# Nanobody design against a PRC-barrel protein

The target is a PRC-barrel domain-containing protein from a Chloroflexota bacterium.

Target sequence: MVGDRMFEDETSVAWRAMPRHAPVVGADGAEIGTAETLLADDDEDIFHGIVLKRKPGGEKVEIPARRITRITTRRVVTDLGPSDAQALPAYKEK

Starting nanobody, numbered sequentially like the target: QVQLQESGGGLVQAGGSLRVSCAASGRTSSINIMAWFRQAPGKEREFLAAMRSERYADYGDSVRGRFTISRDYAKNSVDLQLDGLRPEDTAVYYCAAARGINPELIPEDFDYWGQGTQVTVSS

The predicted pose of the binder on its target:
Amino acid sequence: MVGDRMFEDETSVAWRAMPRHAPVVGADGAEIGTAETLLADDDEDIFHGIVLKRKPGGEKVEIPARRITRITTRRVVTDLGPSDAQALPAYKEK
Amino acid sequence: QVQLQESGGGLVQAGGSLRVSCAASGRTSSINIMAWFRQAPGKEREFLAAMRSERYADYGDSVRGRFTISRDYAKNSVDLQLDGLRPEDTAVYYCAAARGINPELIPEDFDYWGQGTQVTVSS
């Protein structure tokens, strides 16, 4: 069993349709925070990743697209383990 | 925009191994998913493997446990290690790439294709 199978009944969506404040889960299915912002270039059709608001603590960090396994109508699924999630780069607002 | 170039195909005896590689060039920042398909004579293109994310790959049922996909994000390349090869694995192996994050694992959902590399497995 892998983490993506835990949400197999959910409908996948394109990255442009990521739900507002979607729960973001790690590889073990545990919630690590909420998706606050798409990091993307819509005009160029490029998805770079998302801004995660950590839970707990509320700090904002970046999750690159290559760590995002799936986006559904209900959540964002990542392949991050706990140590990976702690090592994410801080997001600096412009 | 994106060009994909496969390499590493060839002739190998049954039970043997090969590694096929695919290099992407051009507008590679637009690529989210890279995958491998194959097509044997007289058959439709068959999904083999895709890198869904850095640590998660999908495999077709016919190759699960025998083939291993890996992707190098810095080099914009994807490899497929082919182990335990059988004569029925003889096919042209194709690299494919998609801009979407959740493509169905069917040829129609992939935006870019390589020209293919021939793998031939003799008994």

Every structure and binding effect described here is computed, and none is measured.

## CDR2 and its neighbouring loops

The predicted affinity conferred by S53→A falls far below that of the running best, here the starting design. The binder's S53, in CDR2, rests against the target's R67 and T69 and hydrogen-bonds to its T69 and D79. With alanine, the binder has no reliable position on the target. Alanine is serine without the hydroxyl, so that polar group probably matters greatly.

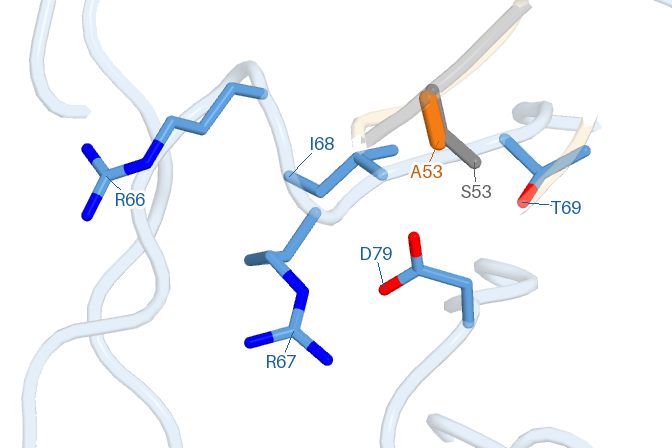
S53→A beside the target's R67, T69 and D79, with the old side chain gray, the new one orange and target residues blue. Only one of the repeated predictions is pictured each time, with dashes for its possible hydrogen bonds; the discussion ignores those that don't recur across predictions.

On this prediction, R52→K + R99→D would make binding much weaker. The binder's R52, in CDR2, only grazes the target's I68 and T69, while R99 in CDR3 forms a salt bridge with the target's D45. The mutant finds no dependable pose. Lysine keeps the positive charge, whereas aspartate would set one acid against another. That repulsion is plausible, but the two replacements cannot be judged separately here.

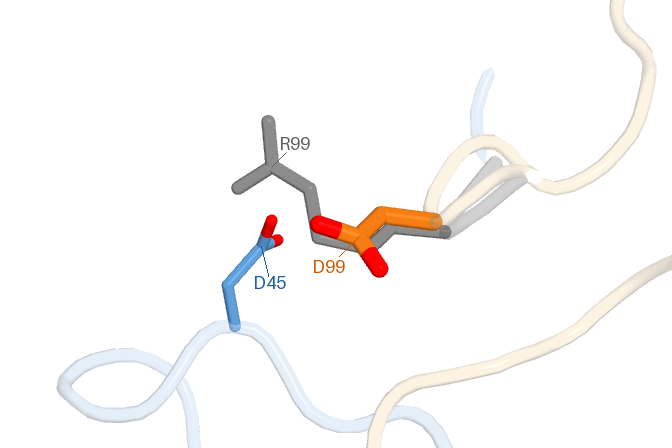
R99→D near the target's D45, overlaid on the earlier design's pose.

Taken alone, the S53→G mutant is predicted to bind far less tightly than the running best. Glycine removes the side chain that lies against the target's R67 and T69, and no clear binding arrangement remains. Like alanine, it lacks a hydroxyl, and it may also loosen the loop.

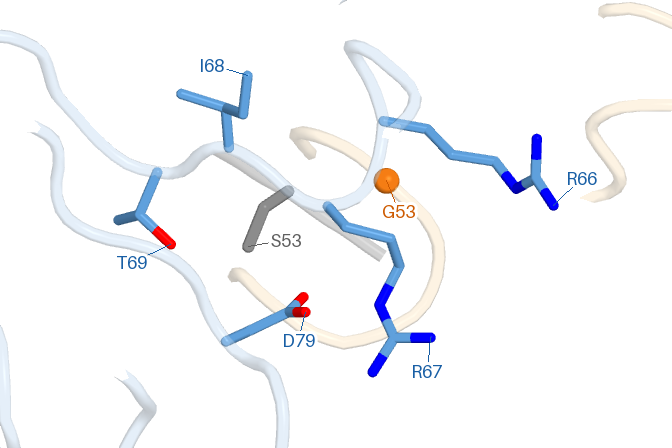
S53→G overlaid on the earlier pose, among the target's R67, T69 and D79.

For S30→K + S53→L, computed binding is much lower. The binder's S30, in CDR1, just brushes the target's I46, and the mutant cannot be placed with confidence. Leucine puts hydrocarbon where serine hydrogen-bonds to the target's T69 and D79. This fits the other results at position 53, although lysine's share is unknown.

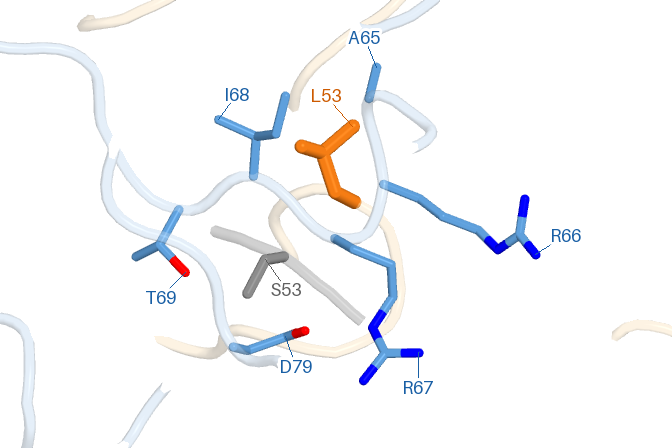
S53→L overlaid on the earlier pose, near the target's R67, T69 and D79.

## CDR3 and the packing around it

The G100→P mutant is predicted to associate with the target more readily than the running best. Neither residue at this CDR3 position holds a lasting contact with the target. Elsewhere, the binder's S29 comes to rest on the target's I46, while its I101 leaves the target's I68. Glycine allows many backbone shapes and proline few, so the replacement may steady the loop in a useful conformation. This mutant becomes the running best, and P100 is carried forward.

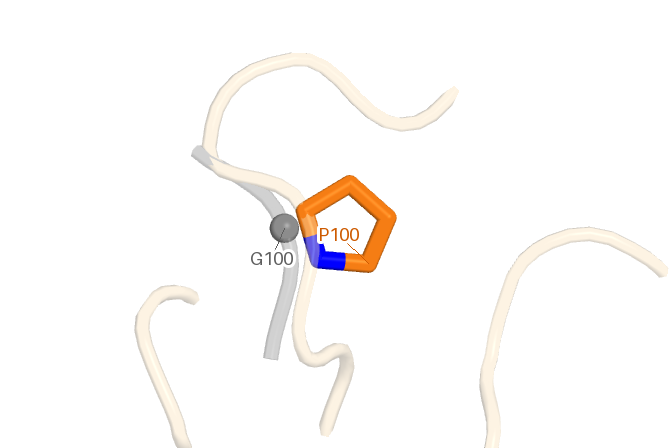
G100→P, with no target residue near enough to be drawn.

With N32→T + Y56→V in place, the binder is expected to underperform the running best. Its N32, in CDR1, lightly touches the target's F47 and A65, whereas threonine keeps no regular contact. In CDR2, valine still leans on the target's T69, as Y56 does. The binder's I101 regains the target's I68 but loses W15. Smaller side chains may cover the surface less well, but neither replacement is isolated, and both are dropped.

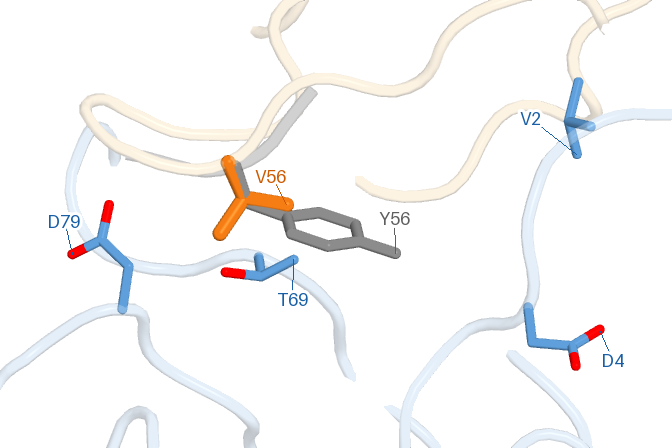
Y56→V with the target's V2, D4, T69 and D79.

## The polar and charged contacts

The modelled affinity conferred by S53→R trails that of the running best by a wide margin. Serine's hydrogen bonds to the target's T69 and D79 give way to an uncertain pose. Arginine could in principle pair with D79, but it is probably too long for the site, and it brings positive charge beside the target's R67.

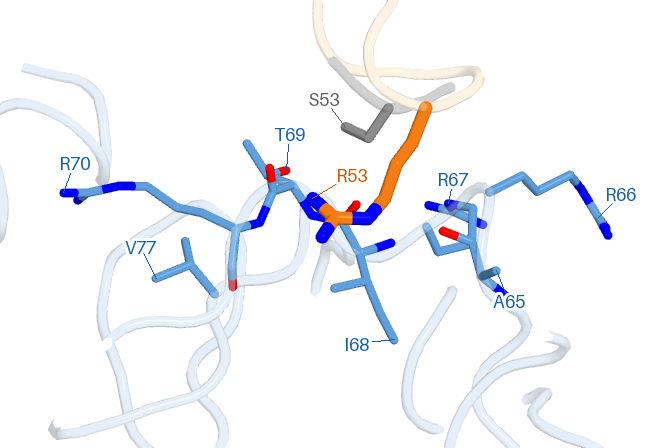
S53→R overlaid on the earlier pose, near the target's R67, T69 and R70.

S53→D would also make binding much weaker, by this prediction. The binder again has no settled placement. Aspartate might seem to suit the target's R67, but it cannot donate a hydrogen bond as serine does, and it would face the acidic D79. With both charges faring badly, the site seems to favor a small, neutral, polar group.

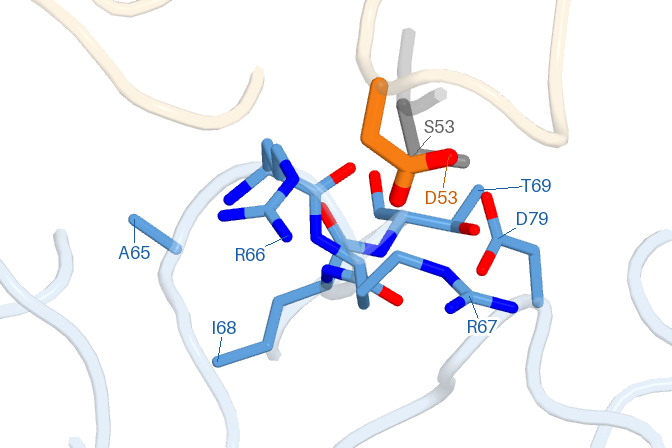
S53→D overlaid on the earlier pose, with the target's R67, T69 and D79.

The R99→F mutant is predicted to hold the target far less tightly than the running best. Phenylalanine is bulky like arginine, but it offers the target's D45 neither a salt bridge nor a hydrogen bond, and no trustworthy pose emerges. Polar chemistry, more than size, seems to count at this CDR3 position.

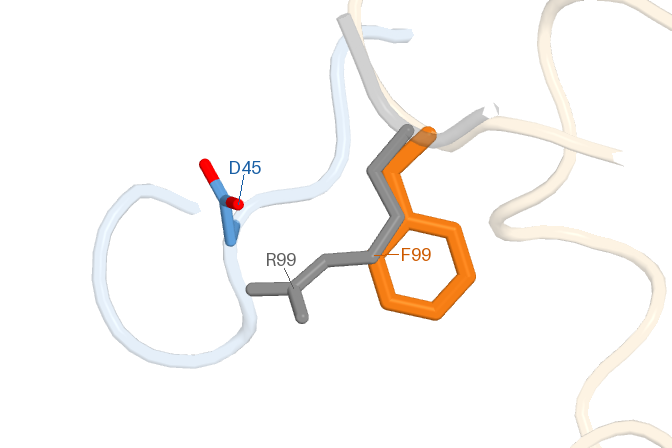
R99→F beside the target's D45.

For E54→R, predicted binding drops sharply. The binder's E54, in CDR2, lies against the target's R66 and R67 and forms a salt bridge with R66, while its backbone hydrogen-bonds to the target's R66 and D79. The mutant's position is unresolved. Reversing the charge puts an arginine beside two others, and the likely repulsion could unseat the backbone contacts too.

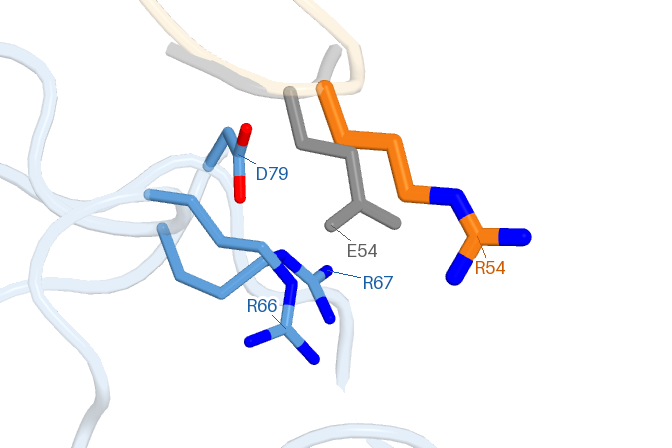
E54→R overlaid on the earlier pose, near the target's R66, R67 and D79.

The R27→D + Y56→A mutant is computed to associate far less readily than the running best. The binder's R27, in CDR1, forms a salt bridge with the target's E44, and its Y56 covers the target's T69. No convincing pose survives the double replacement. Aspartate would repel E44 and alanine would leave little to pack with, so either or both could be responsible.

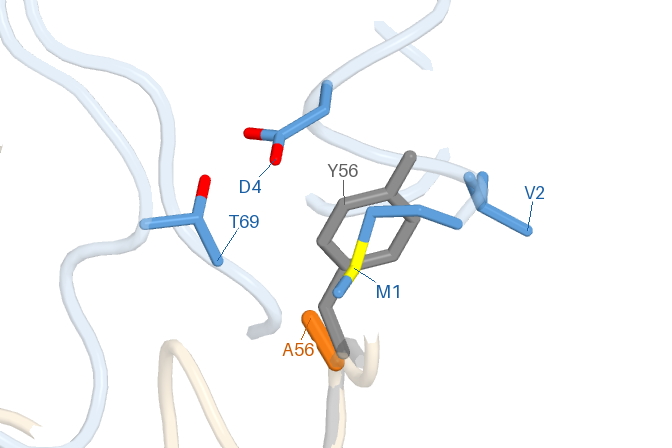
Y56→A with the target's M1, V2, D4 and T69.

With R27→Y in place, the binder is predicted to fall short of the running best. Tyrosine still reaches the target's E44, but through a hydrogen bond instead of a salt bridge. The binder's S29 also loses the target's I46, and its I101 loses W15. A neutral donor seems an incomplete substitute for the positive charge.

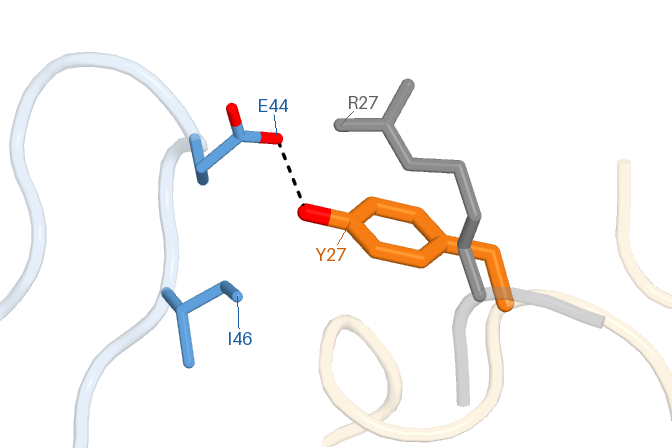
R27→Y beside the target's E44 and I46.

The computed affinity conferred by R52→T lies far below that of the running best. The binder's R52 makes only glancing contact with the target's I68 and T69, yet with threonine the pose becomes unreliable. The contacts do not explain so large an effect. Arginine may support the shape of CDR2, which also means that R52→K cannot be assumed harmless in the earlier double mutant.

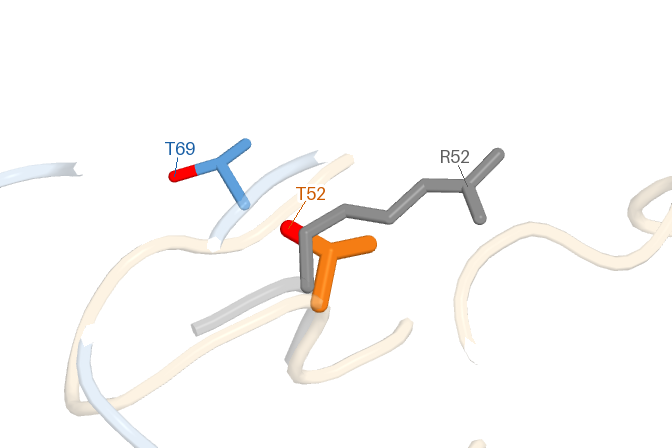
R52→T overlaid on the earlier pose, next to the target's T69.

On this prediction, S53→E would weaken binding greatly. The binder no longer has a well-defined position against the target's R67, T69 and D79. Glutamate reaches farther than aspartate but shares its likely drawbacks, a negative charge near D79 and no hydroxyl to donate a hydrogen bond.

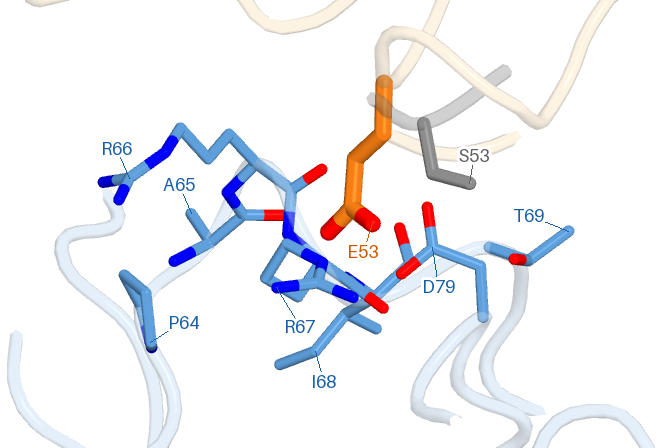
S53→E overlaid on the earlier pose, among the target's R66, R67, T69 and D79.

Taken alone, R99→N is expected to bind less tightly than the running best. The salt bridge to the target's D45 disappears, but asparagine hydrogen-bonds to the target's W15 and to the backbone of D45. The binder's N102 also gains contact with the target's R70. These polar bonds may explain why the loss is milder than with phenylalanine, although they do not seem to make up for the charge.

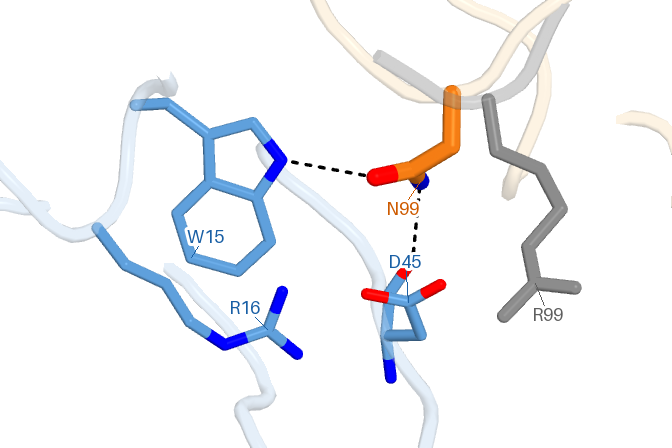
R99→N with the target's W15, R16 and D45.

For R27→I, modelled binding is lower. Isoleucine cannot pair with the target's E44 and makes no persistent contact at all. As with tyrosine, the binder's S29 and I101 come away from the target's I46 and W15. The shared pattern suggests that the salt bridge helps seat other parts of the binder.

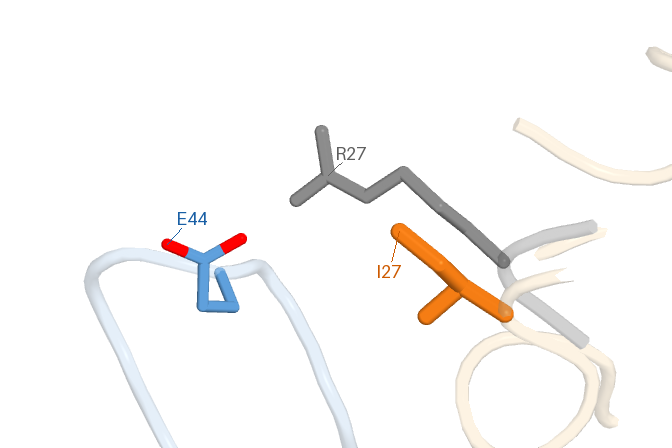
R27→I near the target's E44.

## The CDR loops and their surroundings

The S30→V mutant is predicted to associate more readily than the running best. Serine at this CDR1 position skims the target's D45 and I46, and valine extends that light contact to E44. Its branched, nonpolar side chain may fit the surface a little more closely, though such faint contacts explain the gain only in part. V30 joins P100 in the new running best.

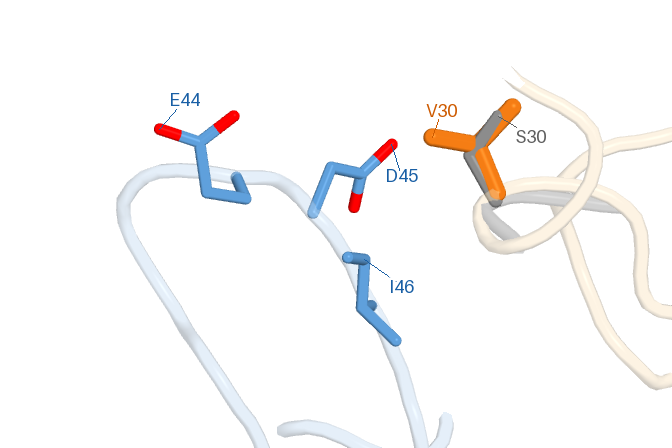
S30→V beside the target's E44, D45 and I46.

With D58→P + P103→I in place, the binder is predicted to outbind the running best. Neither position, 58 in CDR2 or 103 in CDR3, has a sustained contact with the target before or after. The binder's R52 now presses on the target's T69, and its N102 on V13 and A14. In exchange, I101 loses the target's F47, and N102 loses its hydrogen bond to the backbone of V13. Adding one proline and removing another may reshape the loops, but neither replacement can take the credit alone. Both are carried forward.

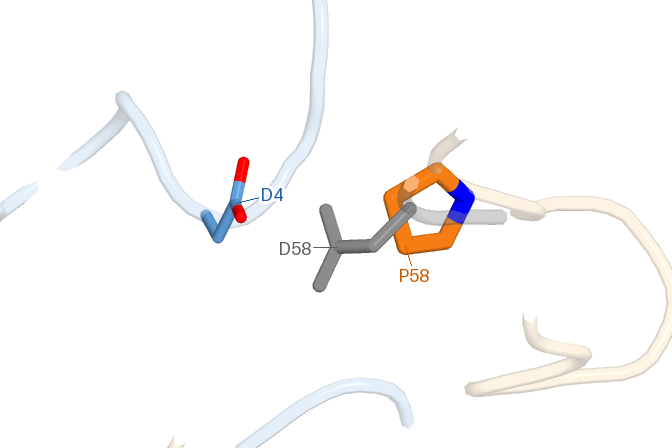
D58→P with the target's D4.

The predicted affinity conferred by S53→E, now on this updated binder, is far below that of the running best. Serine still hydrogen-bonds to the target's T69 and D79, and glutamate again leaves the pose in doubt. The changes elsewhere do not appear to relax the demands of this site, so S53 stays.

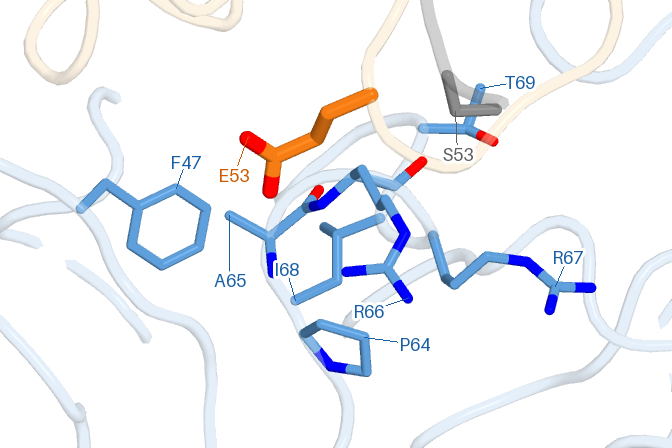
S53→E overlaid on the earlier pose, near the target's F47, R66, R67 and T69.

## What the target asks of a binder

The best design overall carries S30→V + D58→P + G100→P + P103→I. It has a confidently modelled interface and is predicted to bind far better than the starting nanobody.

Final sequence: QVQLQESGGGLVQAGGSLRVSCAASGRTSVINIMAWFRQAPGKEREFLAAMRSERYAPYGDSVRGRFTISRDYAKNSVDLQLDGLRPEDTAVYYCAAARPINIELIPEDFDYWGQGTQVTVSS

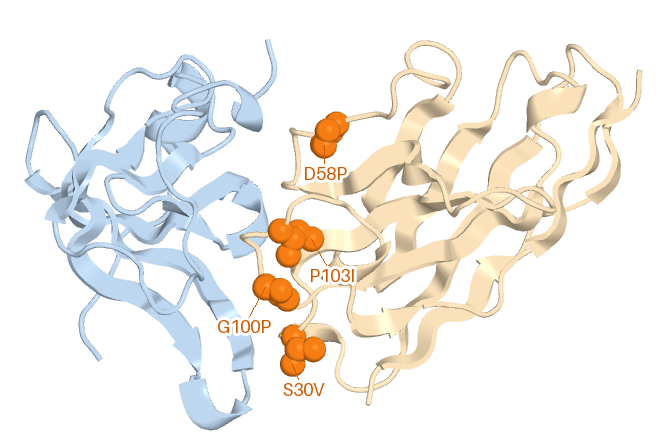
The final complex, with the target pale blue, the binder pale orange and the side chains that differ from the start as orange spheres.

The predictions favor keeping the binder's CDR2 core. Position 53 wants serine, whose small side chain and hydroxyl suit the target's T69 and D79. Position 54 favors an acid facing the target's R66, and position 52 favors arginine, for reasons that are less clear. They also favor arginines at binder positions 27 and 99, opposite the target's acidic E44 and D45.

Around these, the binder's R55 pairs with the target's D84, Y73 rests on R66, I101 on W15 and I71, and N102 on S12, V13 and A14, though none of these binder positions is varied. The binder's Y56 covers the target's V2, D4 and T69, and the case for keeping it rests only on double mutants.

The predicted gains come from positions with little or no direct contact: valine at 30, proline at 100, and proline at 58 together with isoleucine at 103. The changes to avoid are replacing S53, shortening R52 to threonine, and neutralizing or reversing the charges that face the target's E44, D45 and R66.